Client: The target is a DUF4376 domain-containing protein from Rhodobacterales: MSQIDLSALITATQKQESNRLSARDALAQLRWQHETAGLILADGQHIATTRESQSQIANAAMGVQAGLITDPMPWKTLQGWTEFSPVSLLDMATQVSAHVRACFAAERAISAQLEISEDPAALDLQAAFAQALAAGS

The starting binder is a nanobody, numbered sequentially along its chain: QVQLQESGGGLVQAGGSLRLSCAASGTIISVNMAGWYRQAPGKEREFVATIDTRGRTAYADSVKGRFTISRDNAKNTVYLQMNSLKPEDTAVYYCAVWEGGDNDADYWGQGTQVTVSS

Backbone model:
Amino acid sequence: MSQIDLSALITATQKQESNRLSARDALAQLRWQHETAGLILADGQHIATTRESQSQIANAAMGVQAGLITDPMPWKTLQGWTEFSPVSLLDMATQVSAHVRACFAAERAISAQLEISEDPAALDLQAAFAQALAAGS
Amino acid sequence: QVQLQESGGGLVQAGGSLRLSCAASGTIISVNMAGWYRQAPGKEREFVATIDTRGRTAYADSVKGRFTISRDNAKNTVYLQMNSLKPEDTAVYYCAVWEGGDNDADYWGQGTQVTVSS
């Protein structure tokens, strides 16, 4: 009786599911990279969008809404130091929120494609993500 | 490992033009944000221009109207067209790329010297 080759017991379905799980992990990483790579605001300011920066922006916006920030405040952008008025802080928070939502919407759309794909490994995640991100803007 | 290679620097007379190129090679996941910084001797590195994947651009006030950043995503290459050059533009110009995760750029080039003579 010949030895059973364990690699030969892996079915096409098991390989397909393994590829789907790997593609979803890579997709989440790609979304995180796009989410955190920074954002050029409509006025041309280049700001950081790391999770820490997102939190600091949200905190500043809450401070404006609570009446705690009433004067322009200094902000370290990726271009250097600048000032943001209370109105500009709220506008920055709005743009950052829209950016993050677009990243997660793109991830959700591609995840849906991966769910029904018969060949998840064939999907070019970077190209698909860029397309989905552009469509949502 | 990703490597950024700048080219196109050199010596030029005031009022002249140069075009810098930055080519990315190696294993790169995504060029989400790219830009140019410059450093004159004895000064801190300063921002010049950035461009995102959507084509939005940001410029330092000192270069607005004279410099234009652009990118060719198919070639993973970023360009800086520098017109109406002034002696104060003399510096080493560095390419920078953000893939995400940090405030700092993930990759920097070695720099290319730009010298503007009066």

Where does it sit?

Consultant: Across a helical stretch of the target including Gln33, His34 and Ala37, strands carrying Ile40 and His46, and a loop carrying Gln79. All three CDRs take part, as does framework Phe47. The structures and effects I describe are computed, not measured, and real binding may differ.

Client: What about G101Y with N103S, in CDR3? Gly101 makes a backbone hydrogen bond to target Thr36, and Asn103 grazes target Ala48, Thr50, Ser53 and Leu78.

Consultant: The modelled interaction gets weaker, and the variant has no reliable placement. Tyrosine may crowd the loop, but either substitution could be responsible.

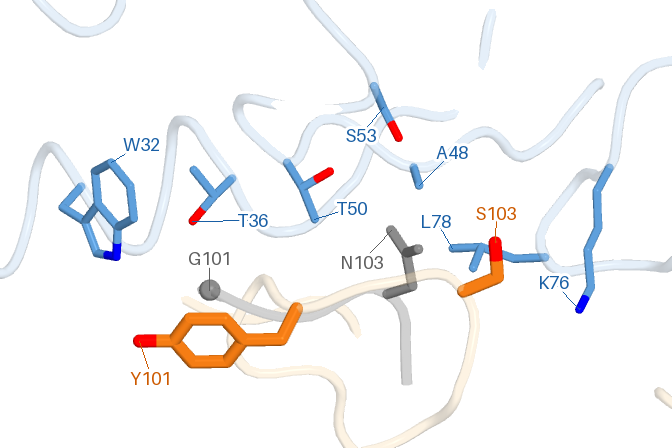
G101Y and N103S near target Thr36, Ala48 and Leu78, with old side chains gray, new ones orange and target residues blue. These views use one predicted model apiece and draw its polar contacts as dashes; the text goes by what most predictions agree on, which may be fewer bonds.

Client: And W98F with N103L, also in CDR3? Trp98 rests against target His46, while Asn103 makes only those glancing contacts.

Consultant: The modelled interaction gets much stronger, and this becomes the working design. The nanobody shifts: Phe98 and framework Phe47 meet target Leu78, and Leu103 nestles against target Ile47, Ala48 and Lys76 through Leu78. Binder Asn32 loses target His34 and Ala37. A nonpolar cluster around Leu78 probably outweighs that loss, though the substitutions share the credit.

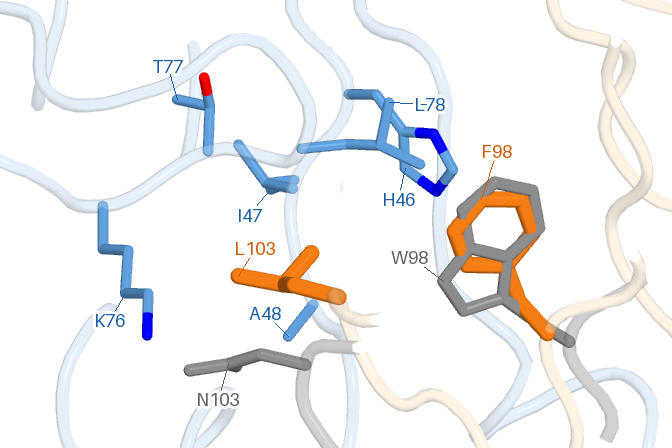
W98F and N103L by target His46, Ile47 and Leu78, with the earlier binder superposed on the variant's pose.

Client: What does G101S with L103Q do? Gly101 now only skims target Thr36, Ala37, Ala48 and Thr50, and Leu103 sits in that cluster.

Consultant: It makes the modelled interaction much weaker, leaving the pose uncertain. Glutamine's polar amide may suit the cluster poorly, and serine may restrict a backbone that glycine leaves flexible.

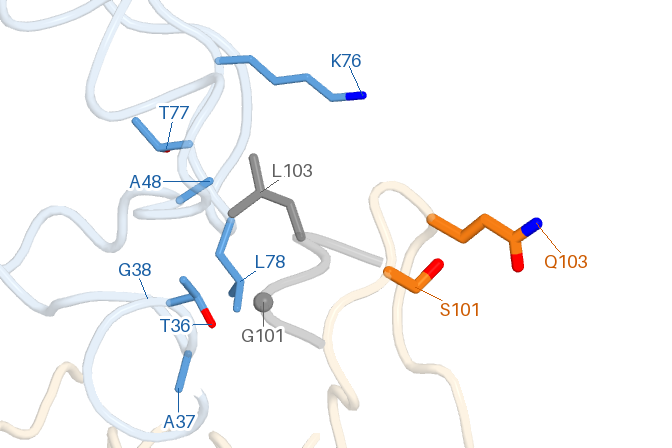
G101S and L103Q near target Thr36, Ala48 and Leu78, with the variant superposed on the working design's pose.

Client: Suppose we pair I51L with G101Y. Ile51, in CDR2, hardly reaches target Ile40, and Gly101 lies loosely by target Thr36.

Consultant: The modelled interaction gets far weaker, with no dependable pose. Tyrosine at 101 has now accompanied that result with different partners, which makes it the likelier cause, without clearing Leu51.

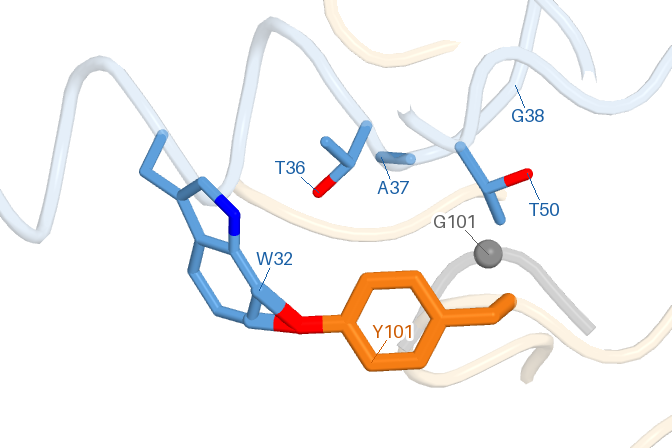
G101Y beside target Trp32, Thr36, Ala37 and Thr50.

Client: How about S30K alone? Ser30, in CDR1, just brushes target His34 and Gln126.

Consultant: The modelled interaction weakens sharply, and the nanobody cannot be placed with confidence. Lysine's positive charge may be unwelcome here, but such light contacts do not explain the size of the effect.

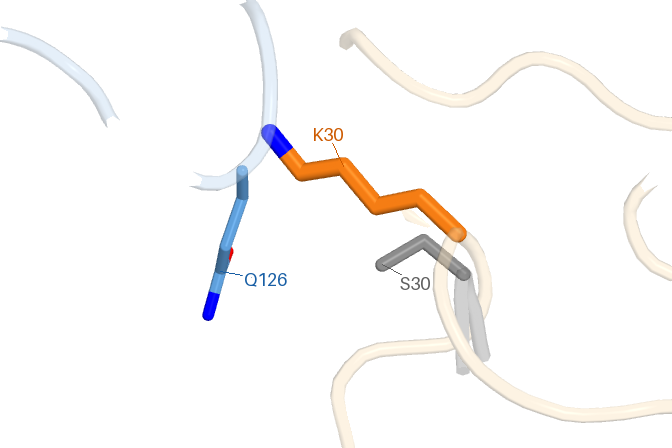
S30K next to target Gln126.

Client: Take R54L with G101L. Arg54, in CDR2, hydrogen-bonds to target His99 and lies against it and Leu133. Gly101 still touches little.

Consultant: Here the modelled interaction is much weaker, and no convincing pose emerges. Leucine cannot make arginine's side-chain hydrogen bond, and it adds bulk at 101. Either could matter.

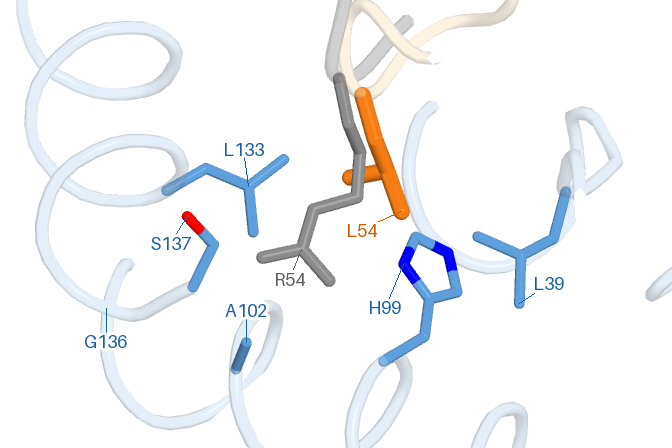
R54L near target His99 and Leu133, with the variant superposed on the working design's pose.

Client: What happens with S30I and L103F? Ser30 is at the edge of target Gln126, and Leu103 fills the patch from target Ile47 to Leu78.

Consultant: The modelled interaction becomes far weaker, and the placement is again unreliable. A rigid ring may not fit where leucine does, so being nonpolar may not suffice at 103. Ile30 could also contribute.

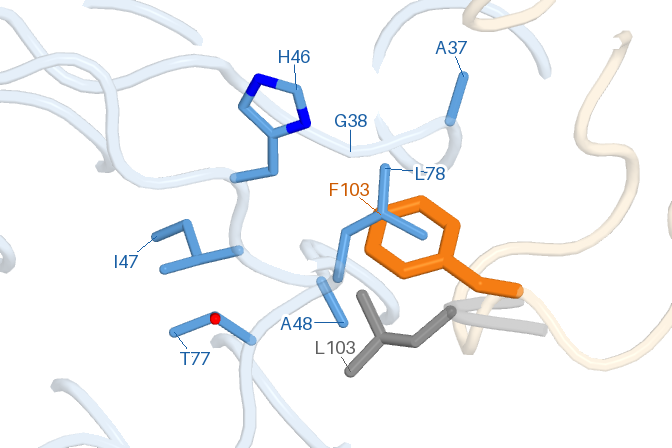
L103F among target His46, Ile47, Ala48 and Leu78.

Client: And M33P, in CDR1? Met33 lies across target Ala37, Gly38, Ile40 and His46.

Consultant: The modelled interaction gets stronger, so Pro33 joins the working design. It keeps only target Ala37 and His46, and binder Val31 leaves target Gln33. However, binder Thr50 now hydrogen-bonds to target His46 and touches Leu78. The compact proline probably lets that neighbor settle in, and may stiffen the loop.

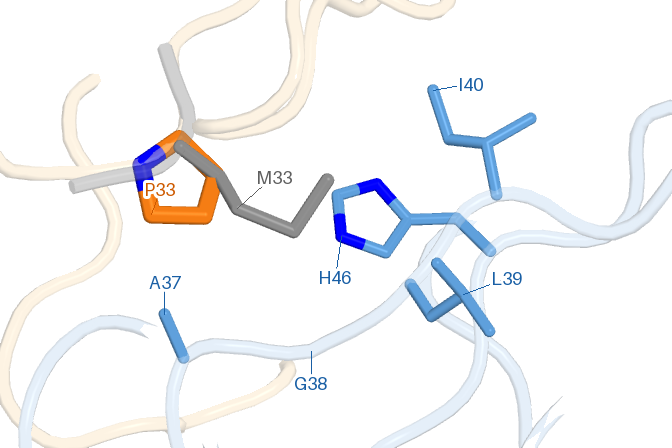
M33P facing target Ala37, Ile40 and His46.

Client: What of V31L with A58S? Val31, in CDR1, scarcely meets target Gln126. Ala58, in CDR2, sits against target Ile40 and Gly44.

Consultant: Together they make the modelled interaction stronger, and both enter the working design. The longer Leu31 rests against target Gln126. Ser58 keeps alanine's contacts and adds hydrogen bonds to target Gln79 and the Gly44 backbone. A hydroxyl plausibly supplies polar partners at little cost in space, though Leu31 may help too.

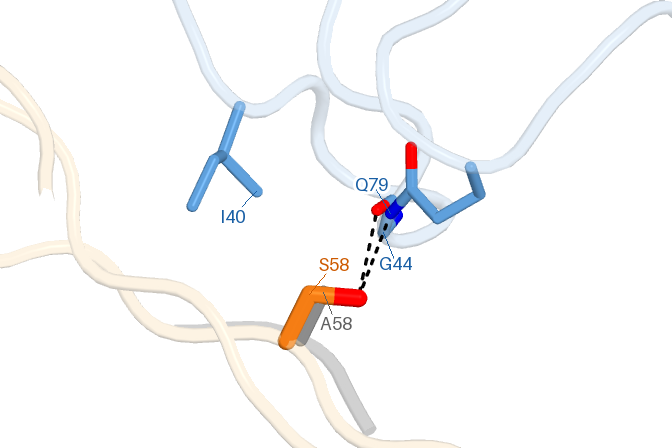
A58S between target Ile40, Gly44 and Gln79.

Client: Then S58L? It replaces the serine that touches target Ile40 and bonds to Gly44 and Gln79.

Consultant: The modelled interaction gets much weaker. Leucine touches the same residues without the hydrogen bonds, and binder Asp104 loses its salt bridge to target Lys76. This spot seems to favor a small polar group over nonpolar bulk.

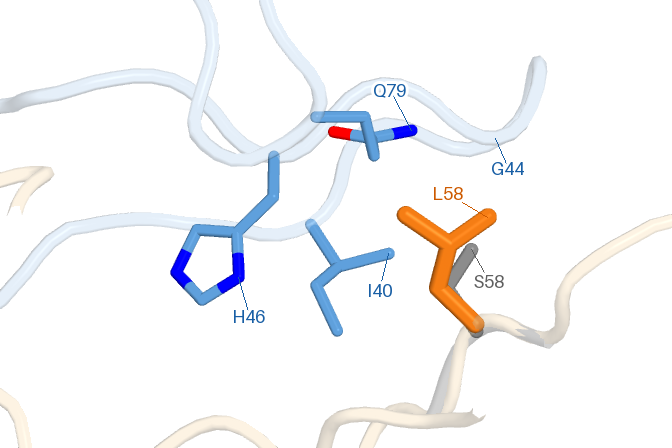
S58L near target Ile40, Gly44, His46 and Gln79.

Client: How does S30Y fare? In the working design, Ser30 hydrogen-bonds to target Gln126.

Consultant: The modelled interaction is essentially unchanged, so serine stays. Tyrosine keeps a hydrogen bond and leans on Gln126, while binder Leu31 trades that residue for target His34. The changes may cancel. A large side chain can fit here, so size alone is unlikely to explain the lysine result.

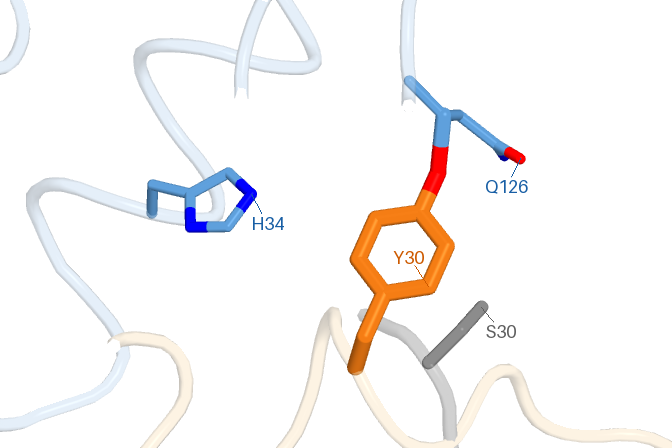
S30Y by target His34 and Gln126.

Client: And G101N by itself? Gly101 remains in faint contact with target Thr36, Ala37, Ala48 and Thr50.

Consultant: The result is a much weaker modelled interaction. Asparagine meets target Thr50, and binder Pro33 and Tyr37 reach target Leu78. But binder Phe47 and Thr50 lose Leu78, and Leu103 loses target Ile47. A side chain at 101 appears to disturb the surrounding packing, which fits every variant that replaces this glycine.

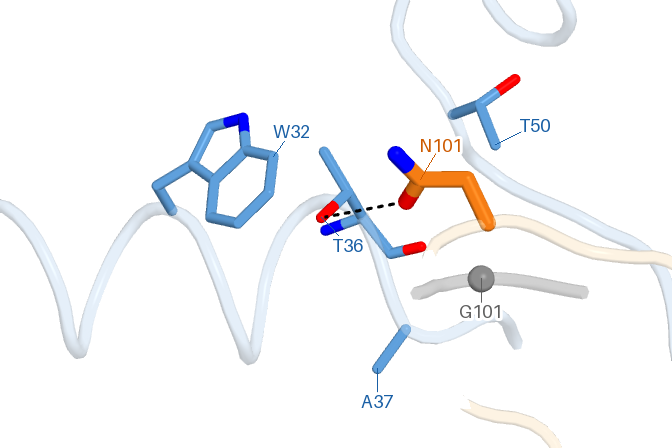
G101N beside target Trp32, Thr36, Ala37 and Thr50.

Client: Consider F98D with D104Y, in CDR3. Phe98 leans on target Leu78, and Asp104 forms the salt bridge with target Lys76.

Consultant: The modelled interaction gets weaker. Asp98 hardly touches Leu78. Tyr104 lies along Lys76 and hydrogen-bonds to it, and binder Leu31 picks up target Leu30. These contacts apparently do not repay the loss of an aromatic contact and a charge pair, whose separate costs are unknown.

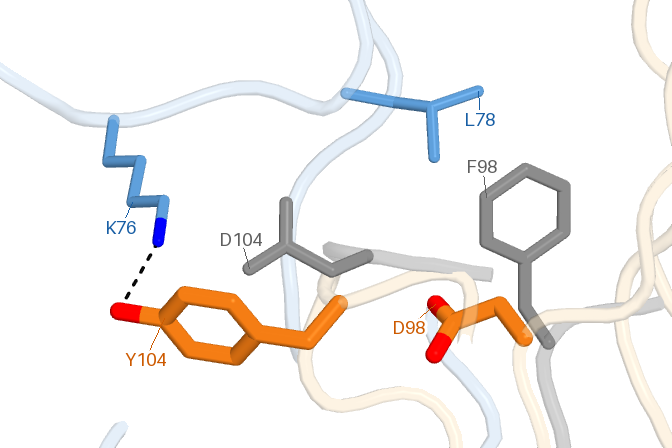
F98D and D104Y with target Lys76 and Leu78.

Client: What about I51T with R54K? Ile51 only grazes target Ile40. Arg54 lies against target His99 and Leu133, hydrogen-bonding to the former and to the latter's backbone.

Consultant: That pair leaves the modelled interaction far weaker. Thr51 skims target Ile40 and His46. Lys54 still touches His99 and Leu133 but bonds to neither, suggesting that arginine's branched guanidinium offers more than charge. Threonine might also unsettle CDR2.

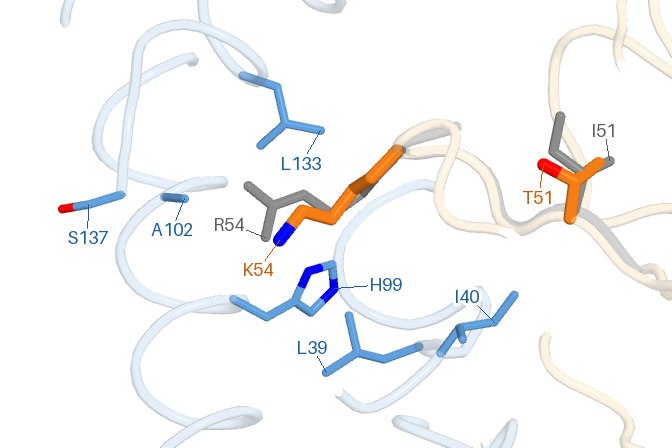
I51T and R54K near target Ile40, His99 and Leu133.

Client: And P33M, restoring the starting residue? Pro33 sits against target Ala37 and His46.

Consultant: The modelled interaction gets much weaker. Methionine keeps His46 but exchanges Ala37 for target Leu78. Binder Leu31 moves from target Gln126 to Leu30, and binder Arg54 gains a hydrogen bond to target Ser137. The longer side chain probably displaces CDR1. Proline is favored both with and without Leu31 and Ser58.

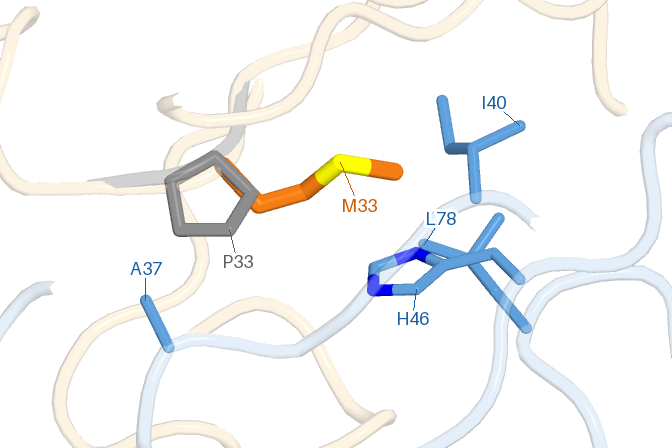
P33M among target Ala37, Ile40, His46 and Leu78.

Client: What does T57M with S58V do? Thr57, in CDR2, brushes target Ile40, while Ser58 touches it and bonds to target Gly44 and Gln79.

Consultant: It makes the modelled interaction much weaker. Met57 stays peripheral. Val58 touches Ile40 and Gly44 without hydrogen bonds, and binder Thr50 loses its packing against target His46. As with leucine, the missing hydroxyl is a likely cause, though Met57 may contribute.

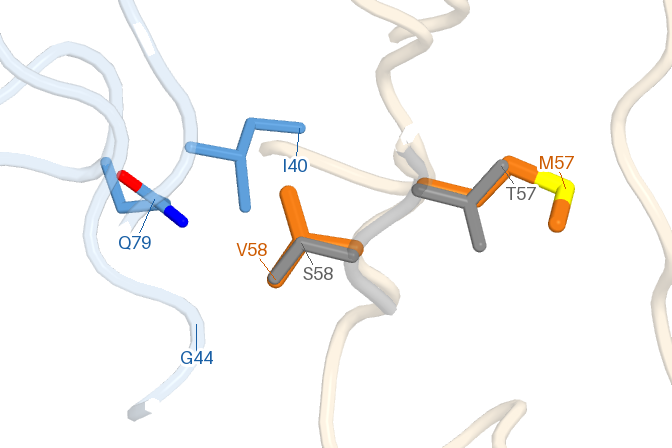
T57M and S58V near target Ile40, Gly44 and Gln79.

Client: Which design comes out best overall?

Consultant: The working design, carrying V31L, M33P, A58S, W98F and N103L. Its interface is confidently predicted, and its modelled interaction is much stronger than the starting design's. Its sequence is: QVQLQESGGGLVQAGGSLRLSCAASGTIISLNPAGWYRQAPGKEREFVATIDTRGRTSYADSVKGRFTISRDNAKNTVYLQMNSLKPEDTAVYYCAVFEGGDLDADYWGQGTQVTVSS

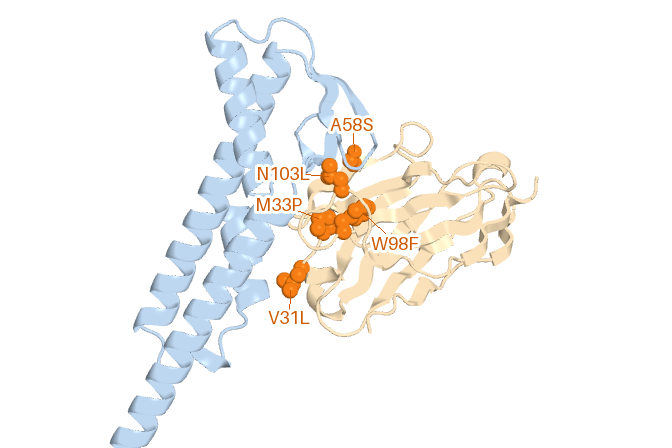
The final complex, with the target pale blue, the binder pale orange and side chains that differ from the start as orange spheres.

Client: So what does this target want from a binder?

Consultant: The predictions favor nonpolar side chains around target Leu78, from binder Phe47, Phe98 and Leu103, with Asp104 nearby to pair with target Lys76. At target His46, they favor a compact Pro33 alongside the hydrogen-bonding binder Thr50.

Binder Asp52 and Arg56 bond to the backbone of target Ile40, and Thr53 to target His34, though no variant probes them. A small hydroxyl at binder position 58 suits target Gly44 and Gln79, and arginine at 54 suits target His99 and Leu133. Binder Leu31 lies against target Gln126, with serine or tyrosine at 30 supplying a hydrogen bond.

The clearest things to avoid are leucine at 58, methionine at 33, lysine at 30 and asparagine at 101, where the predictions consistently favor glycine despite its faint contacts. Replacing Arg54, Phe98, Leu103 or Asp104 also looks unfavorable, but that evidence comes only from paired substitutions.